Interviewer: The target is flavodoxin from Methanobrevibacter: MKILIAYYSRTNVTANVINKISKEIDCDIEIIKDKKNRNGTLNYLKSGIDAVRGKETEIETPSKNPSDYDLTIIGTPVWASTMATPVLTYLNHKKEKIKKLSIIITTGSSGIEKTINEIEKLVGTTSVESLTLKRNDLGNIAEYNNKISTFISKIKSLGNESK

The starting minibinder is: MSFETFLEGIAYFLEFTELLAARYLRDLPKDPPRQNLRDFLDDLSMATDNFLVFVEDYFDERNGGSGGSEERRELARQAF

Predicted starting complex, target first:
Amino acid sequence: MKILIAYYSRTNVTANVINKISKEIDCDIEIIKDKKNRNGTLNYLKSGIDAVRGKETEIETPSKNPSDYDLTIIGTPVWASTMATPVLTYLNHKKEKIKKLSIIITTGSSGIEKTINEIEKLVGTTSVESLTLKRNDLGNIAEYNNKISTFISKIKSLGNESK
Amino acid sequence: MSFETFLEGIAYFLEFTELLAARYLRDLPKDPPRQNLRDFLDDLSMATDNFLVFVEDYFDERNGGSGGSEERRELARQAF
């Protein structure tokens, strides 16, 4: 099974999760790179507005095509109960090329179900597996690692199941 | 930061909170589960915390020192 992980991370929280997973599964990585500066509290407020409005941003041209992969894993932090704006932009351009969908969510505490539902609606398919990590999971390393290990096992099981 | 940038931050905060509330109210008649209320309140709380850090930064720059709100700055730094 060929796996692509395409993700955005503003503060390294999502990136750290993806890095741990990529060490345990054979996959290619696409880092979604936003051209807009997202640092600081003023840009946090602007980013929240963009997210609620569903506004696209400018991203660097992706180098990998989901149509070359059996499974695409989308990694995003939650911004205002939805996907990060760079992920929205990526998916608006790549959604028709995604064969199977899996989702990795990192969040401060809220918006998980809404974000998963919006990604699934945008791509037009239900995710086959999801991983969700909250701020509180970061304070409990055993639970954090257990959630990641469980997700890895489920992804590997998909590779063993014939379609 | 300039006073003009400070006023922009206030305007952005008000716009963000208005959009959050409008989205919650728009969804309310169709699907009013407790989770939608919790999501709205959590989003509002995070927006408020980040706005208060923005305000403290403005006053810290004018006063030449750190405000007494390191806990709030840490919470903003943990934003995703």

Designer: Every structure and binding effect here is computed; none is measured.

Interviewer: The first mutant swaps the binder's Glu15→Val, Asp42→Arg and Phe80→Met. What happens?

Designer: It is computed to be neutral, so the starting sequence remains the working design. Val15 still touches target Ile49 but loses the salt bridge to Arg53, while Arg42 meets target Ser110. Met80 trades target Arg10, Val13 and Thr106 through Gly108 for Tyr44 and Trp79. Gains and losses may cancel.

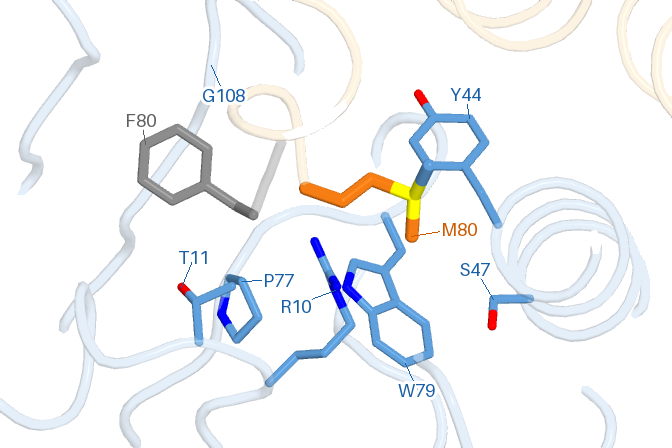
Phe80→Met near target Arg10, Tyr44 and Trp79, with the old side chain gray, the new one orange and target residues blue. Here and below, any dashes link polar atoms that lie close in one sampled model; the description keeps to bonds found in a majority of the models.

Interviewer: What about Glu15→Ser, Phe54→Tyr and Ala79→Asn?

Designer: That mutant is computed to be strongly unfavorable, with no reliable placement on the target. Glu15 pairs with target Arg53, Phe54 rests on Leu42, and Ala79 on Tyr44. Added polarity may suit those hydrophobic contacts poorly, but no single swap can be blamed.

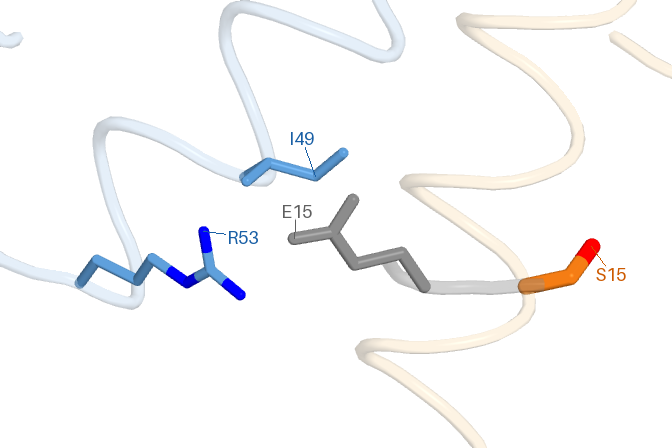
Glu15→Ser laid onto the earlier pose, beside target Ile49 and Arg53.

Interviewer: And Tyr12→Trp, Asn36→Gln and Gln78→Val?

Designer: The computed effect is very unfavorable, and the binding mode becomes uncertain. Tyr12 lies against target Leu42, Leu45, Lys46 and Ile49, where tryptophan might be too bulky. Gln78's contact with target Arg135 and Asn36's slight one with Lys114 could also matter.

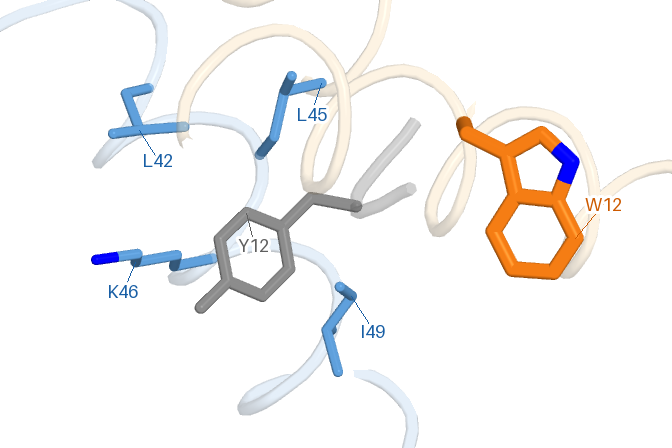
Tyr12→Trp overlaid on the earlier pose, among target Leu42, Leu45, Lys46 and Ile49.

Interviewer: How do Arg23→Tyr, Asn50→Glu and Leu75→Asp fare?

Designer: They are computed to be highly unfavorable, leaving no trustworthy pose. Arg23 hydrogen-bonds to the backbone of target Ala80, and Asn50 touches Thr41 and Tyr44. Leu75 has no lasting target contact, though aspartate there might destabilize the binder's third helix.

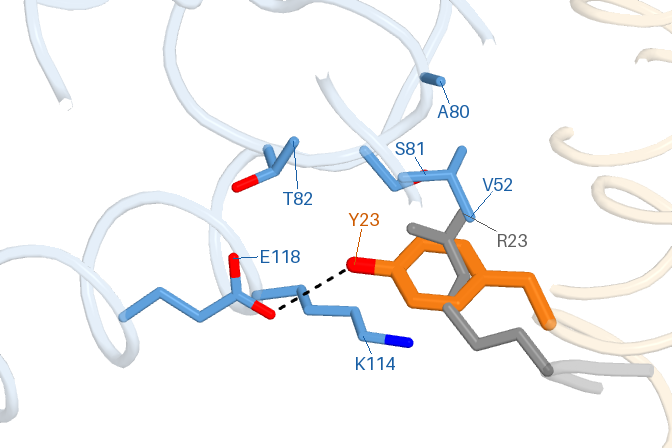
Arg23→Tyr near target Val52, Ala80 and Ser81.

Interviewer: Next come Glu18→Ser, Asp49→Ile and Asn50→Gln.

Designer: This mutant is computed to be favorable and becomes the working design. Gln50 keeps asparagine's partners, target Thr41 and Tyr44, while the other two positions stay off the interface. Binder Met46 now reaches target Tyr44, and Gln78 gains a backbone hydrogen bond with Arg135. Isoleucine and glutamine suit helices better than the residues they replace, which may help, but the credit is shared.

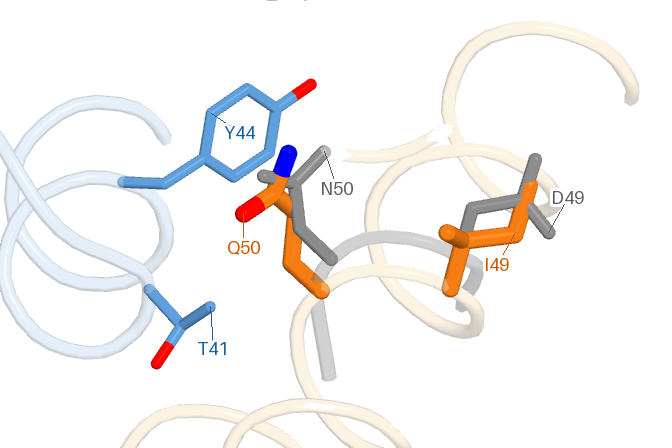
Asn50→Gln and Asp49→Ile with target Thr41 and Tyr44.

Interviewer: What do Gly9→Ile and Tyr12→Met do?

Designer: The pair is computed to be strongly unfavorable. Ile9 presses on target Leu42, which glycine only grazes, and Met12 keeps tyrosine's partners while adding Leu45. However, binder Phe16 loses target Leu45, and Gln50 and Val53 lose Thr41. Bulk at position 9 or loss of the ring may shift the helices.

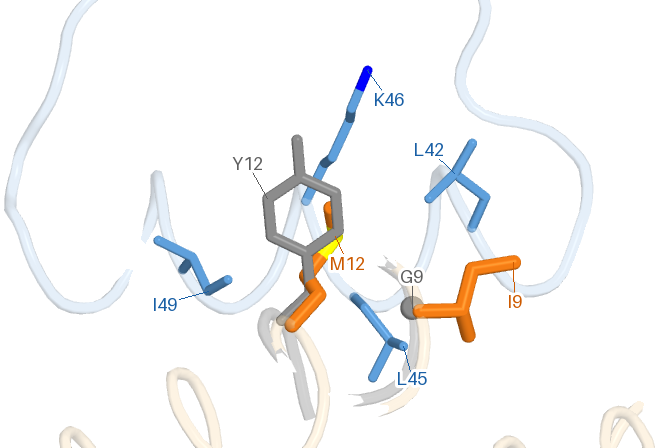
Tyr12→Met and Gly9→Ile against target Leu42, Leu45, Lys46 and Ile49.

Interviewer: And Phe13→Gln with Arg23→Gln?

Designer: Those are computed to be very unfavorable, with no dependable docking. Phe13 covers target Leu45, a greasy surface poorly matched to an amide. Glutamine at 23 may also be too short to reproduce arginine's bond to the target's Ala80 backbone.

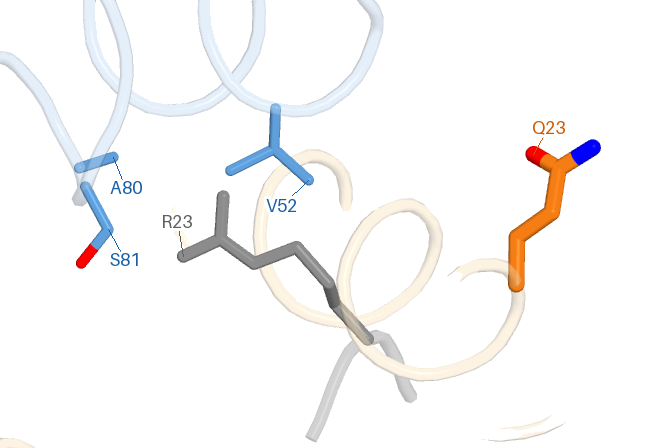
Arg23→Gln placed on the earlier pose, near target Val52, Ala80 and Ser81.

Interviewer: What follows from Met46→Ile, Ala47→Asn and Phe80→His?

Designer: A large unfavorable change is computed. Phe80 nestles among target Val13, Thr106 through Gly108, Arg135 and Leu138, whereas the more polar histidine only brushes Arg135. Ile46 leaves target Tyr44 for Ser109, and Asn47 scarcely reaches Leu45. Emptying Phe80's site is a plausible cause, though not an isolated one.

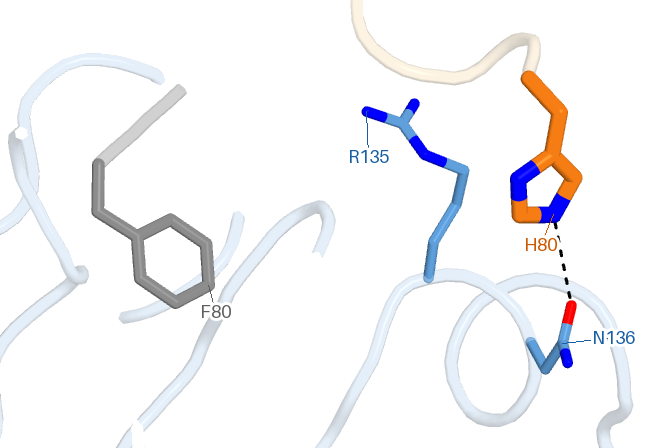
Phe80→His near target Arg135 and Asn136, with the old binder laid onto the new pose.

Interviewer: How about Asp31→Tyr and Arg34→Glu?

Designer: Together they are computed to be favorable, and both enter the working design. Where Asp31 has no steady partner, Tyr31 lies against target Glu113 and Lys114 and hydrogen-bonds to Asn117. Its ring can cover the stems of charged side chains while its hydroxyl bonds. Binder Asp27 gains a salt bridge with Lys114, and Gln35 a hydrogen bond with Glu113. Position 34 stays off the target but could contribute indirectly.

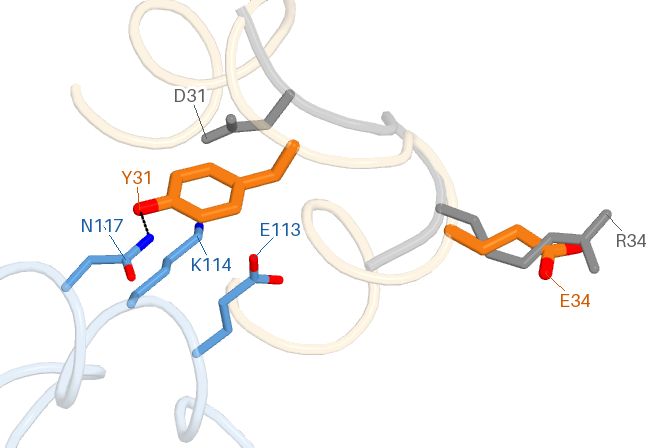
Asp31→Tyr and Arg34→Glu with target Glu113, Lys114 and Asn117.

Interviewer: Now Leu19→Ile, Arg23→Tyr and Asp27→Gln?

Designer: This combination is computed to be unfavorable. Ile19 retains target Ile49, Val52 and Arg53, and Tyr23 keeps the Ala80 backbone bond while adding packing. Gln27, though, replaces the salt bridge to target Lys114 with a hydrogen bond, and binder Phe16 loses target Ala80. Those losses may outweigh the additions.

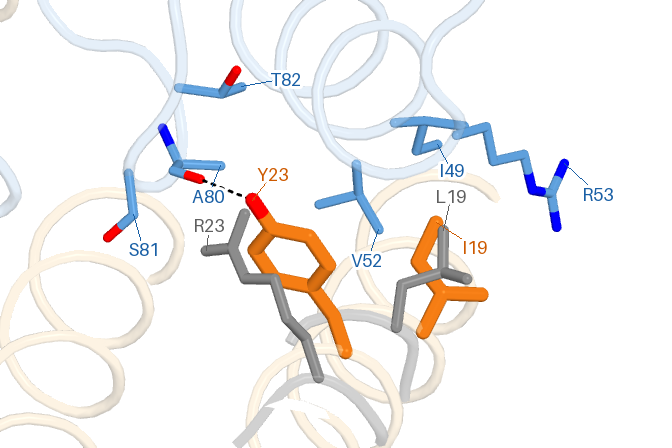
Leu19→Ile and Arg23→Tyr beside target Ile49, Val52, Arg53 and Ala80.

Interviewer: What about Asp42→Lys with Phe80→Met?

Designer: The mutant is computed to be neutral and is not carried forward. Lys42 still touches target Ser110 but gives up aspartate's hydrogen bonds to it and Ser109. This time Met80 holds target Val13, Thr106 and Thr107, plus backbone bonds with Arg10 and Trp79. A flexible hydrophobic chain seems able to stand in for the ring.

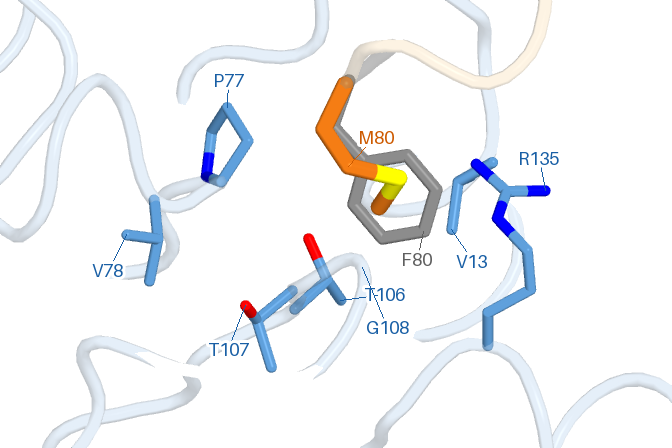
Phe80→Met among target Val13, Thr106, Thr107 and Arg135.

Interviewer: And Phe16→Leu with Asp27→Asn?

Designer: Little change is computed, so the working design stands. Leu16 still covers target Leu45, Gly48 and Ile49, missing only Ala80. Asn27 loses the salt bridge to target Lys114, which suggests that bridge is dispensable and may not explain the setback with Gln27.

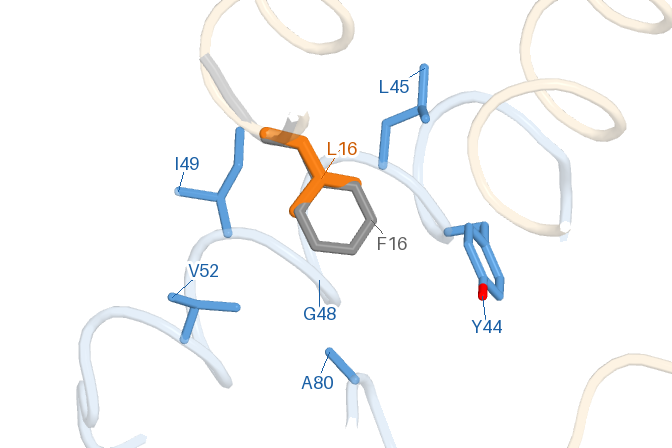
Phe16→Leu against target Leu45, Gly48, Ile49 and Ala80.

Interviewer: What of Leu28→Ala and Gln35→Glu?

Designer: Again the computed effect is neutral, and neither swap is kept. Position 28 has no steady target contact either way. Glu35 stays against target Glu113 without glutamine's hydrogen bond; the like charges seem tolerated, perhaps because solvent screens them.

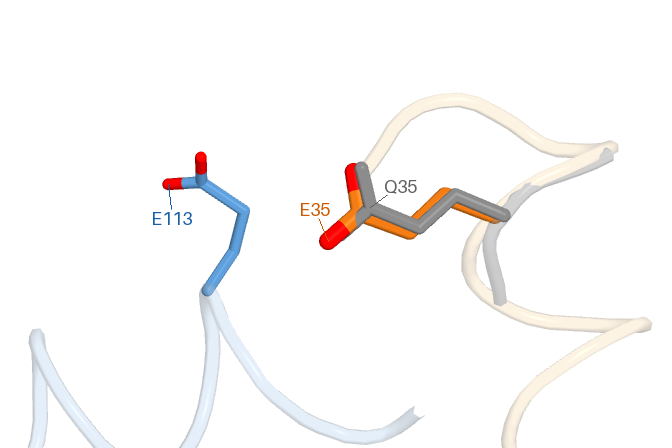
Gln35→Glu beside target Glu113.

Interviewer: How does Gln35→Leu with Ala47→Glu turn out?

Designer: It is computed to be strongly unfavorable. Leu35 loses the bond to target Glu113, but so does the tolerated Glu35. Suspicion falls more on Glu47, which pushes a charge against target Tyr44 and Leu45, where alanine hardly touches. Binder Phe13 and Phe16 both lose Leu45, consistent with crowding.

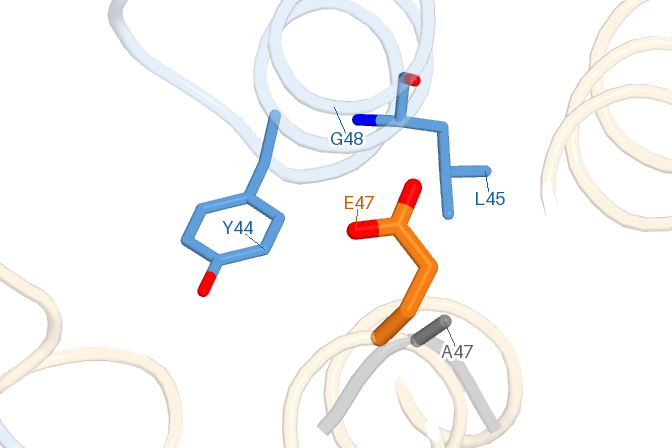
Ala47→Glu near target Tyr44, Leu45 and Gly48.

Interviewer: And Ala47→Leu, Phe54→Gly and Ala79→Gly?

Designer: These are computed to be highly unfavorable. Gly54 gives up target Leu42, gaining a backbone bond with Thr41, and Gly79 loses Arg10 and Tyr44. Leu47 makes little more contact than alanine, while binder Phe13 again loses target Leu45. Lost packing and added flexibility could both contribute.

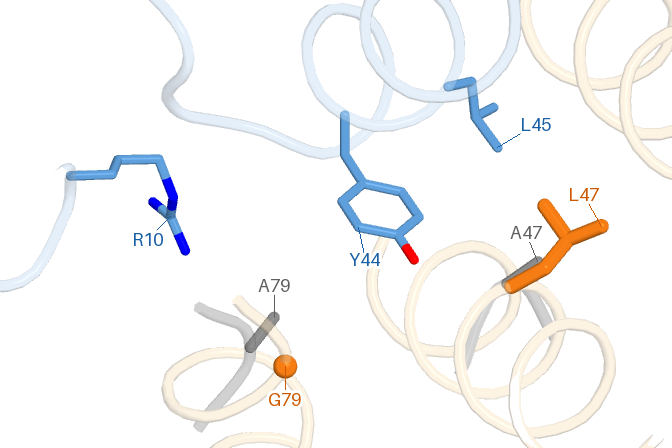
Ala79→Gly and Ala47→Leu with target Arg10, Tyr44 and Leu45.

Interviewer: Which design is best overall?

Designer: The one carrying Glu18→Ser, Asp31→Tyr, Arg34→Glu, Asp49→Ile and Asn50→Gln, computed to be far more favorable than the start, with a confidently modelled interface: MSFETFLEGIAYFLEFTSLLAARYLRDLPKYPPEQNLRDFLDDLSMATIQFLVFVEDYFDERNGGSGGSEERRELARQAF

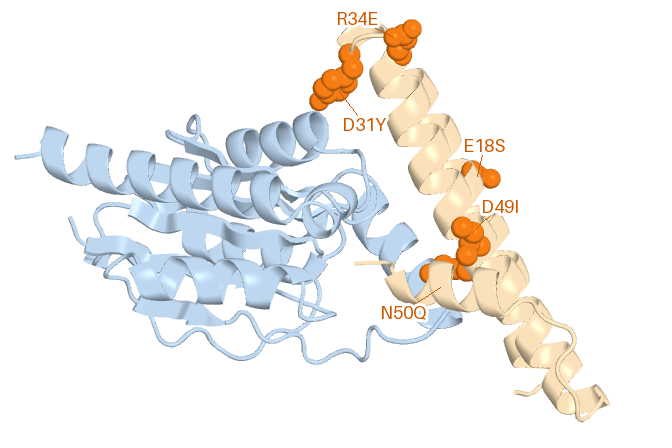
The final complex, with the target pale blue, the binder pale orange and side chains that differ from the start as orange spheres.

Interviewer: What does this target want from a binder?

Designer: The predictions favor hydrophobic cover for the target's helix from Thr41 to Arg53, supplied by binder Tyr12, Phe13, Phe16, Leu19, Met46, Val53 and Phe54, with leucine tolerated at 16 and a neutral amide at 50. They favor Ala79 against target Tyr44, and phenylalanine or methionine at 80 near target Val13 and Thr106. On the polar side, they favor binder Arg23 at the target's Ala80 backbone, Asp43 at Ser81, and Tyr31 across Glu113, Lys114 and Asn117. Binder positions 15, 27, 35 and 42 appear more forgiving.

Since the swaps come in groups, the cautions are inferences: avoid enlarging binder Gly9 or Ala47, replacing Tyr12, putting polar residues at 13 or 80, or trimming 54 and 79 to glycine.